# Editing a nanobody against a cyanobacterial toxin

The surface this nanobody covered was a stretch of beta sheet and neighboring loops, where hydrophobic side chains lay among arginines. It belonged to the cytotoxic translational repressor of a toxin-antitoxin stability system from Cyanophyceae.

Target sequence: MSLEVRYARSFLIDLKNLEPSAYERVYDFIFTEFTDKWQMRSLPELRRLDNDGIFHRFTLDNYLIGIEIRGEIIKFLRVIPMPDV

Starting nanobody: QVQLVETGGGLVQPGGSLRLSCTASGFTSSNTEDNWVRQAPGKGLEWLSGILVKSGSTSYADSVKGRFTISRDNAKNTLYLQMNSLQPDDTAVYFCARLPIEAFTSPGGDGLYWGQGTQVTVSS

Predicted starting complex, target first:
Amino acid sequence: MSLEVRYARSFLIDLKNLEPSAYERVYDFIFTEFTDKWQMRSLPELRRLDNDGIFHRFTLDNYLIGIEIRGEIIKFLRVIPMPDV
Amino acid sequence: QVQLVETGGGLVQPGGSLRLSCTASGFTSSNTEDNWVRQAPGKGLEWLSGILVKSGSTSYADSVKGRFTISRDNAKNTLYLQMNSLQPDDTAVYFCARLPIEAFTSPGGDGLYWGQGTQVTVSS
């Protein structure tokens, strides 16, 4: 089985705008832990966002990470901070 | 203009129940995931439950599954959280949060919308 991982331009922009400690944590998860273990089940608190199962979001610390899944292609879309209220 | 308002918090004894409400106004799209999140004193945010407004599909964190029930009255644009079997560890400020699906599918899309929160205190 092969997985193709893609990154939207918006995801890369979001990533660059994170505070340094948040950047390191998201980077380590996406480019180290996830790629080593490659499984949808390894995504924390994964939730489906549409009836067709194309768009999902998961949570890493205080960030929501949006993804698009089409067949064996997973595309990272956004990193959205949750405010500390 | 855009507003989420939580109500229904209060003081309750252990084992008790409360129903929280969240009324949304000023939103133009119903293609959203509506969520309940809490913050206990001195702790970070904990996601509890979500509902996809269009499909009605629900999800729950393991910590509240079986005790809490999320629902909506679409005519009133109101989100509910029925909380049963409350324990002192459930003491927190409870927030509703709305996530437009476009936040992920459009470049530069908006983030989460949050209410002001409502306090729930579970104590003898």

Numbering runs sequentially along each chain, without an antibody scheme. Every structure and outcome here was predicted by a model, and none was tested experimentally.

The starting design, our initial lead, set CDR3 residue Phe104 against the sheet and paired CDR1 residue Glu33 with target Arg57. Each mutant was built on the current lead and compared with it.

## p.Leu52Met/p.Gly111Tyr

This pair scored below the current lead. In CDR2, Leu52 had rested on target Leu49, while CDR3's Gly111 had grazed target Ile80. The mutant could not be placed reliably, leaving the cause unclear.

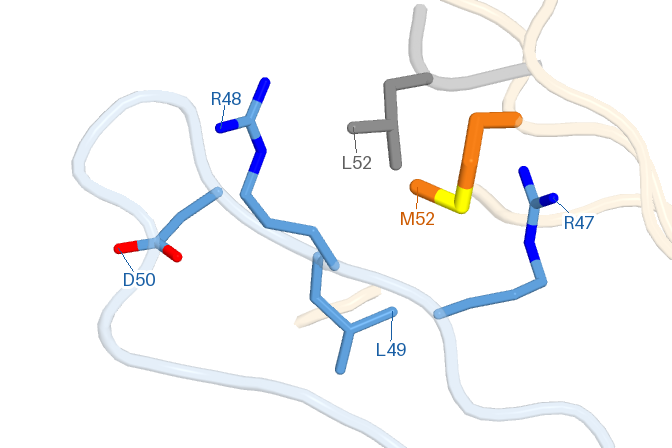
The p.Leu52Met edit, with the old side chain gray, the new one orange, and target Arg47, Arg48, Leu49 and Asp50 blue. Here and below, any dashes link polar atoms that lie close in one sampled model; the description keeps to bonds found in a majority of the models.

## p.Glu33Tyr

Predicted affinity fell with p.Glu33Tyr. Besides its salt bridge to target Arg57, the glutamate had touched target Leu49. No dependable pose emerged, but a bulky, neutral tyrosine would presumably forfeit the charge pairing.

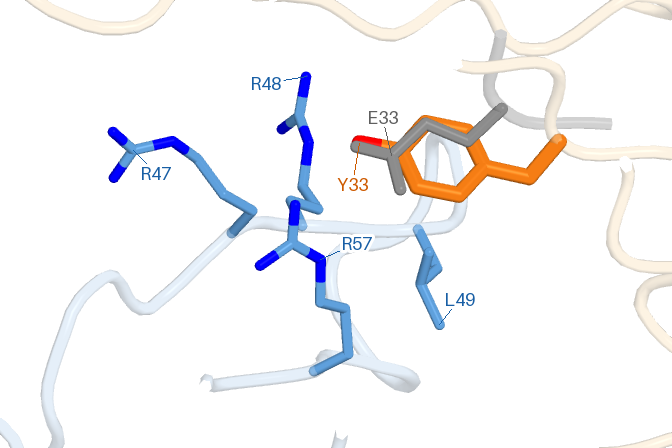
The p.Glu33Tyr edit beside target Leu49 and Arg57.

## p.Glu33Leu/p.Leu99Lys/p.Thr105Val

The calculation disfavored this triple edit and left its pose uncertain. In CDR3, Leu99 had brushed target Leu64, and Thr105 had leaned on target Phe55. Removing Glu33's negative charge while adding a lysine plausibly suited this arginine-rich surface poorly.

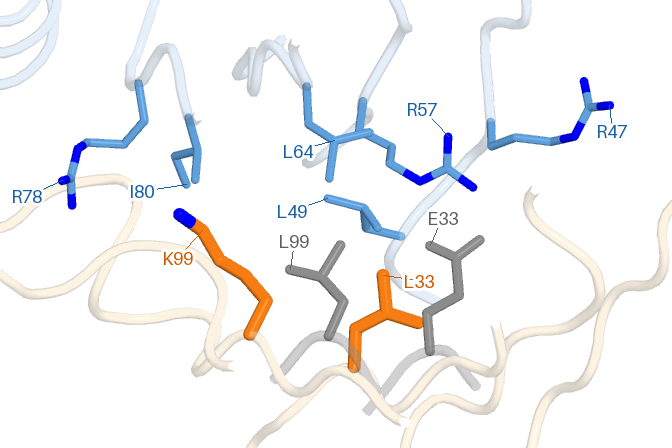
The p.Glu33Leu/p.Leu99Lys edits with target Leu49, Arg57 and Leu64.

## p.Leu52Lys/p.Ser106Lys

The two lysines brought a predicted loss, with no trustworthy pose. One replaced the leucine covering target Leu49, the other a serine near target Arg78, so poorer packing or charge repulsion may have contributed.

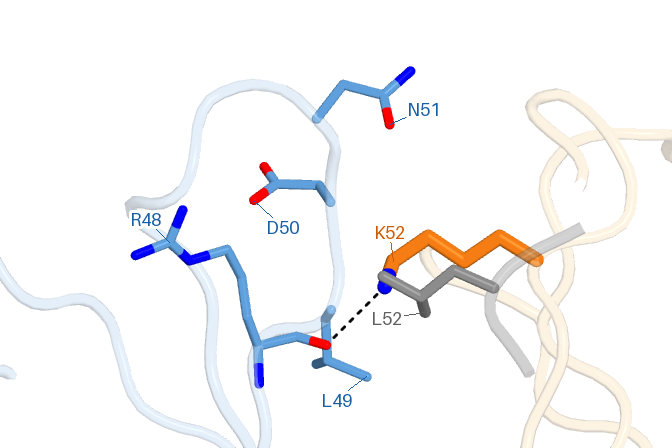
The p.Leu52Lys edit near target Arg48, Leu49 and Asp50.

## p.Ser55Asp/p.Phe104Leu/p.Gly108Ser

Predicted affinity rose sharply, and this mutant became the current lead. In CDR2, Ser55 had only skimmed target Asn51; Asp55 settled against it and formed a salt bridge with target Arg48.

Leu104 kept phenylalanine's contacts with target Leu49, Arg57, Gly66 and Ile80, but exchanged Arg78 for Leu64, suggesting that a smaller, branched side chain fitted better. Binder Thr105 also reached target Leu77. Gly108 had grazed target Arg78, whereas Ser108 held no steady contact. This mutant alone could not apportion the credit.

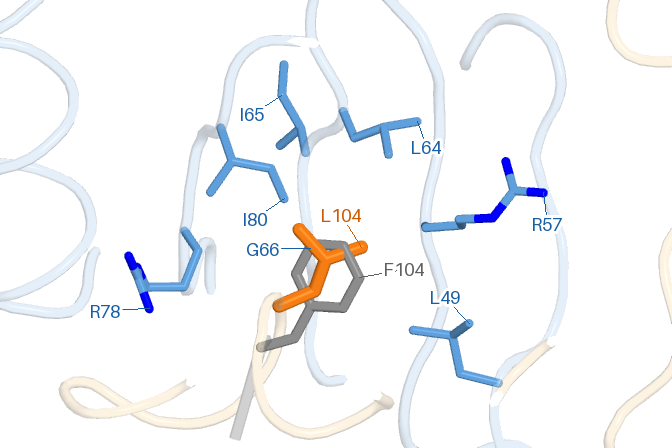
The p.Phe104Leu edit among target Leu49, Arg57, Leu64 and Ile80.

## p.Thr105Ser/p.Gly109Arg

These edits greatly reduced predicted binding. Ser105, lacking threonine's methyl group, let go of target Phe55 and Leu77, while Arg109, like the glycine, merely brushed target Arg78. Binder Leu104 gained target Phe55 but lost Leu49, Arg57 and Leu64, hinting that CDR3 had become less well seated.

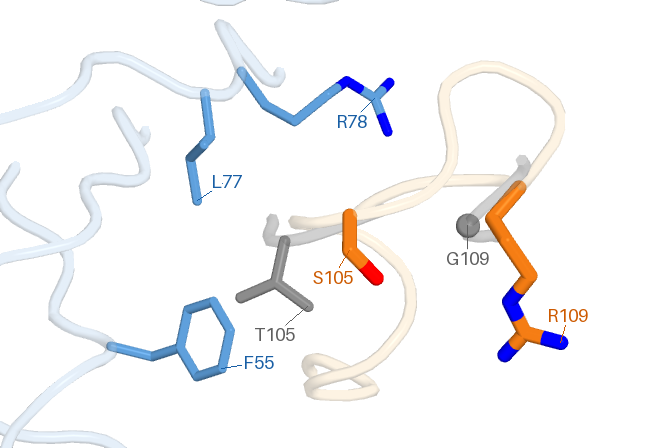
The p.Thr105Ser/p.Gly109Arg edits with target Phe55, Leu77 and Arg78.

## p.Thr58Ile/p.Gly109Pro

The calculation favored this pair, and both edits were carried forward. Neither new residue touched the target steadily; previously, only Gly109 had grazed it. Elsewhere, binder Leu52 met target Arg48, Leu99 packed against target Leu64, and Asp55 hydrogen-bonded to the backbone of target Asn51, although Pro107 loosened from target Ser10. The benefit was probably indirect, perhaps involving a stiffer CDR3.

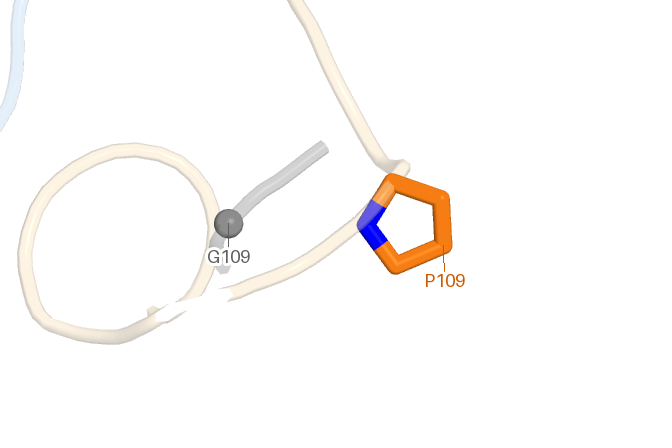
The p.Gly109Pro edit, with the old binder laid onto the new pose and no target residue near enough to draw.

## p.Glu33Asp/p.Leu99His

A large predicted loss followed these edits, and the pose was unresolved. Aspartate kept the charge but may have been too short to reach target Arg57. Histidine, meanwhile, put a polar ring where leucine had met target Leu64.

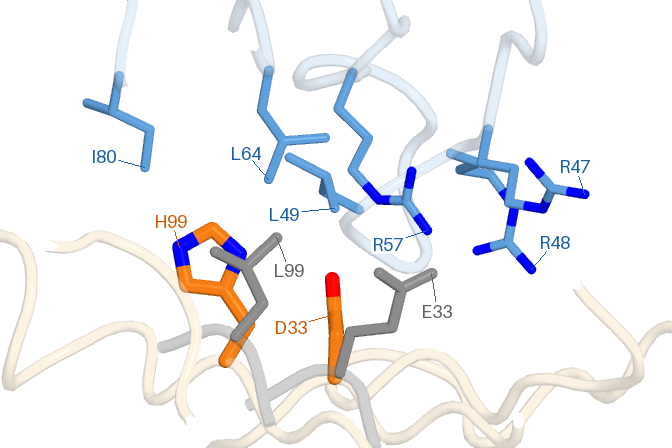
The p.Glu33Asp/p.Leu99His mutant laid onto the earlier pose, near target Arg57 and Leu64.

## p.Asn35Glu/p.Ala103Tyr/p.Pro107Gln

This mutant scored far below the current lead. Ala103 had made a backbone hydrogen bond to target Arg78, Asn35 had skimmed target Arg57, and Pro107 had brushed target Ser10 and Arg78. Added bulk or a looser loop might have mattered, but no reliable pose was available to check.

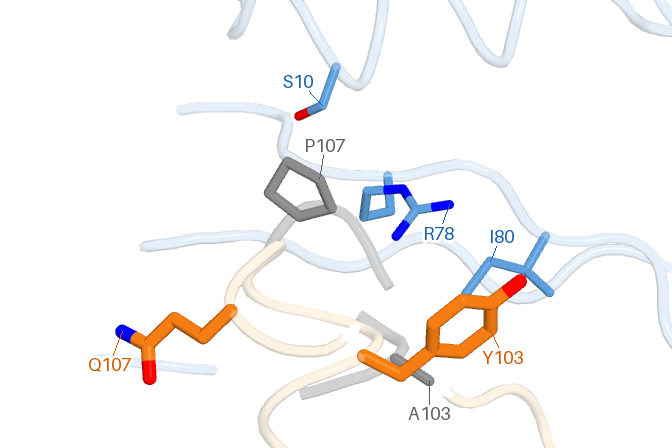
The p.Ala103Tyr/p.Pro107Gln edits with target Ser10, Arg78 and Ile80.

## p.Leu104Phe

Restoring phenylalanine alone made predicted affinity fall steeply. The ring reached target Leu77 and Arg78 but gave up Arg57 and Leu64. Binder Leu99 also lost target Leu64, Thr105 lost target Leu77, and Asp55 lost its hydrogen bond to target Asn51. This isolated leucine's advantage in the current lead, probably one of shape.

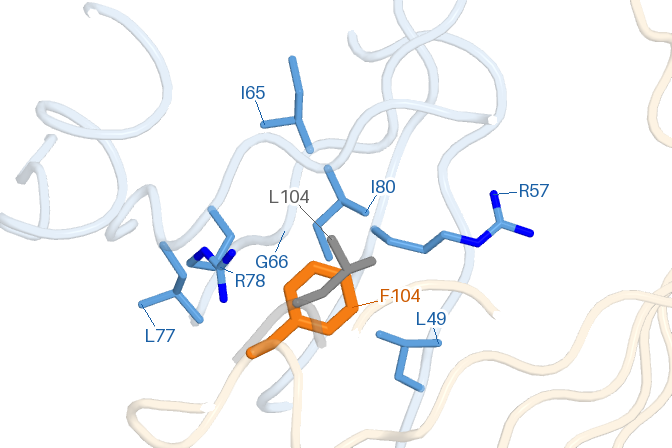
The p.Leu104Phe edit among target Leu49, Leu77, Arg78 and Ile80.

## p.Asp55Ser/p.Leu104Phe/p.Ser106Arg

The calculation strongly disfavored this combination and found no convincing pose. Besides repeating the phenylalanine swap, the mutant removed the carboxylate that had engaged target Arg48 and Asn51. It also added positive charge where Ser106 had made a backbone hydrogen bond to target Arg78.

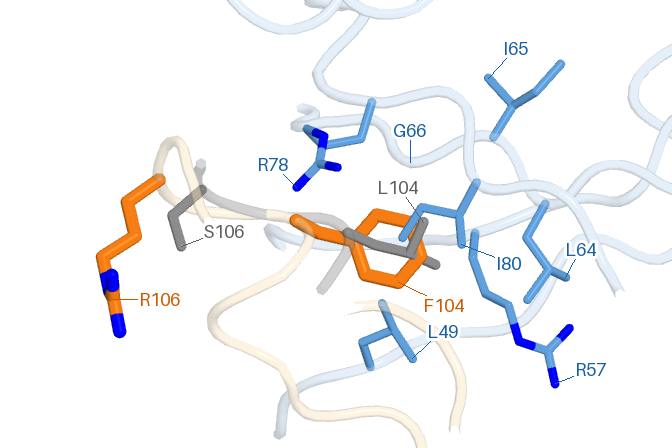
The p.Leu104Phe/p.Ser106Arg edits with target Arg57, Leu64 and Arg78.

## p.Leu52Tyr/p.Ser106Gly/p.Gly111Arg

Predicted binding was much reduced in this mutant. Leu52 had lain against target Arg48 and Leu49, but Tyr52 only grazed Leu49 and Asn51. Binder Asp55 and Ser57 both lost their bonds to target Arg48, suggesting a disturbed CDR2. Gly106 preserved the backbone bond to target Arg78, while Arg111 lacked even glycine's light touch on target Ile80.

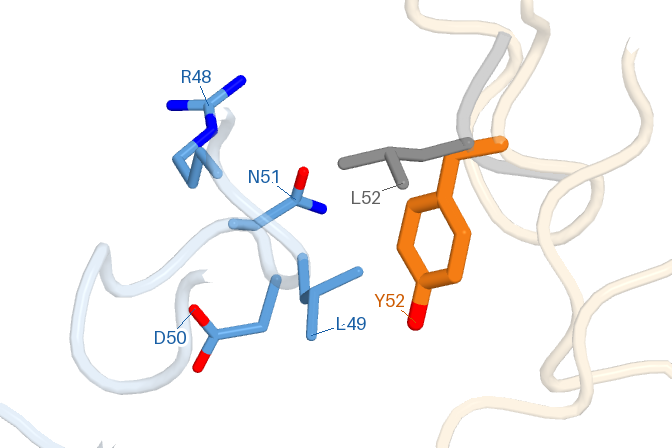
The p.Leu52Tyr edit beside target Arg48, Leu49 and Asn51.

## p.Asn35Lys

This single edit produced a predicted loss. Where neutral Asn35 had skimmed target Arg57, lysine brought a like charge close, probably causing repulsion. Binder Asp55 and Trp114 also lost hydrogen bonds to the target backbone.

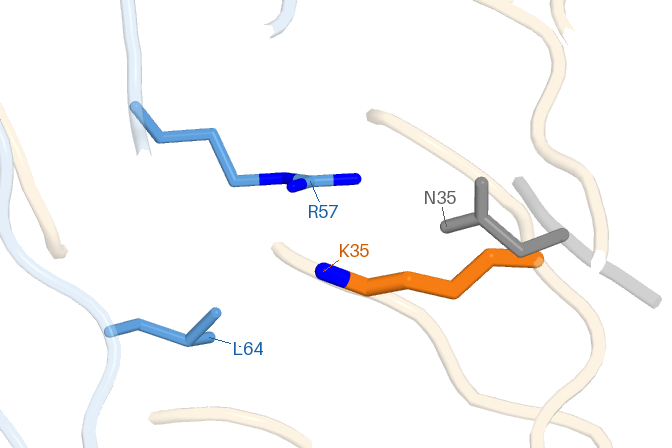
The p.Asn35Lys edit near target Arg57 and Leu64.

## p.Ser108Phe

With p.Ser108Phe, the mutant scored far below the current lead. Phe108 retained the backbone hydrogen bond that Ser108 by then made to target Arg78. However, binder Ala103 lost its own bond there, and Trp114 lost its bond to target Pro83, perhaps because the bulky ring strained the fit.

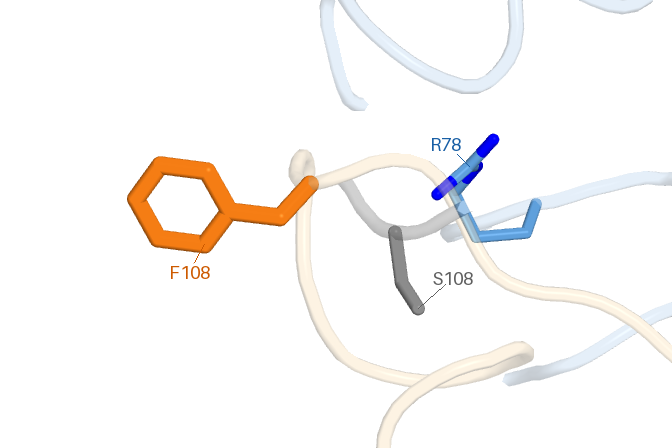
The p.Ser108Phe edit beside target Arg78.

## p.Ala103Ile/p.Leu104Phe/p.Ser106Arg

Predicted affinity dropped sharply with these edits, and the pose shifted. Ile103 traded alanine's backbone bond to target Arg78 for contact with Ile80, while Arg106 lost serine's bond to the same arginine. Phe104 again missed target Arg57 and Leu64.

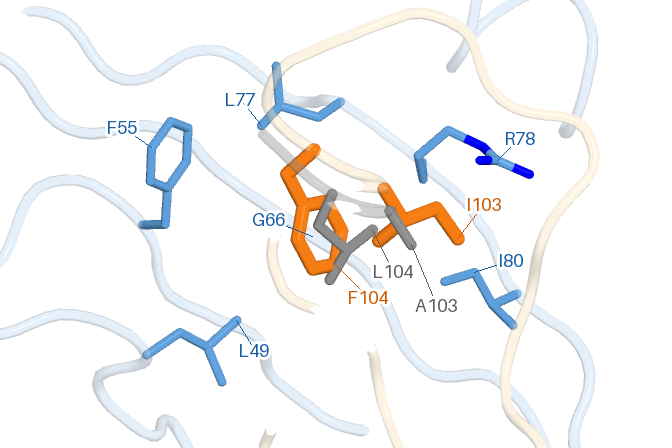
The p.Ala103Ile/p.Leu104Phe edits near target Arg78 and Ile80, with the old binder laid onto the new pose.

## p.Ser57Gly

This CDR2 edit gave a predicted gain and was kept. Glycine gave up serine's hydrogen bond to target Arg48, and that arginine also lost its packing with binder Leu52 and its salt bridge with Asp55. These losses did not explain the improvement.

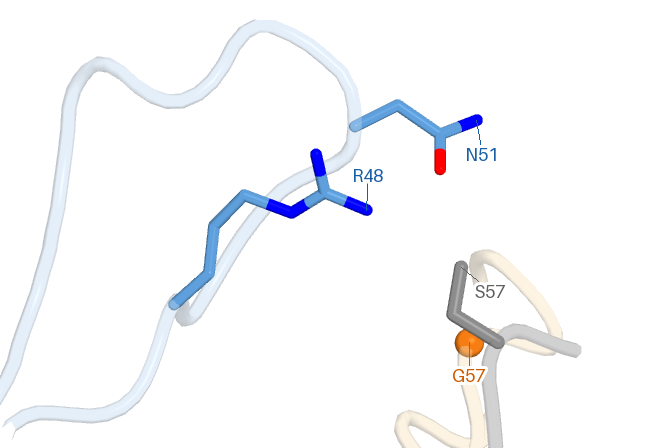
The p.Ser57Gly edit near target Arg48 and Asn51.

## The final design

The p.Ser57Gly mutant was the best overall, scoring far above the start with a confidently predicted interface. It carried p.Ser55Asp/p.Ser57Gly/p.Thr58Ile/p.Phe104Leu/p.Gly108Ser/p.Gly109Pro.

Final sequence: QVQLVETGGGLVQPGGSLRLSCTASGFTSSNTEDNWVRQAPGKGLEWLSGILVKDGGISYADSVKGRFTISRDNAKNTLYLQMNSLQPDDTAVYFCARLPIEALTSPSPDGLYWGQGTQVTVSS

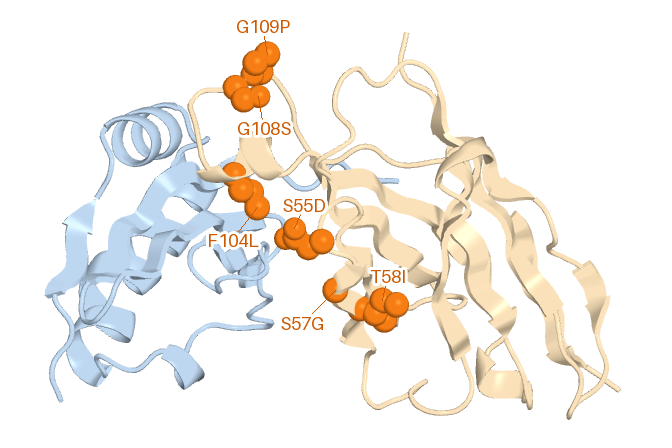
The final complex, with the target pale blue, the binder pale orange and side chains that differ from the start as orange spheres.

## What this target wants from a binder

The predictions favored leucine over phenylalanine at binder position 104, nestled among target Leu49, Arg57, Leu64, Gly66 and Ile80. Around it, the favored design kept Thr105 on target Phe55 and Leu77, and small residues at 103, 106 and 108 with backbone bonds to target Arg78. Aliphatic Leu52 and Ile101 covered target Leu49, while hydrophobic Leu45, Phe95, Leu112 and Trp114 held the target's C-terminal tail.

Among polar residues, the predictions favored Glu33 opposite target Arg57. Asp55 stayed against target Asn51, though its salt bridge to Arg48 appeared dispensable. Gly57, and Ile58 together with Pro109, were favored without steady target contact.

The predictions argued against new positive charge and new aromatic bulk. Every mutant that added lysine, arginine or an aromatic ring scored lower, although most carried other edits too.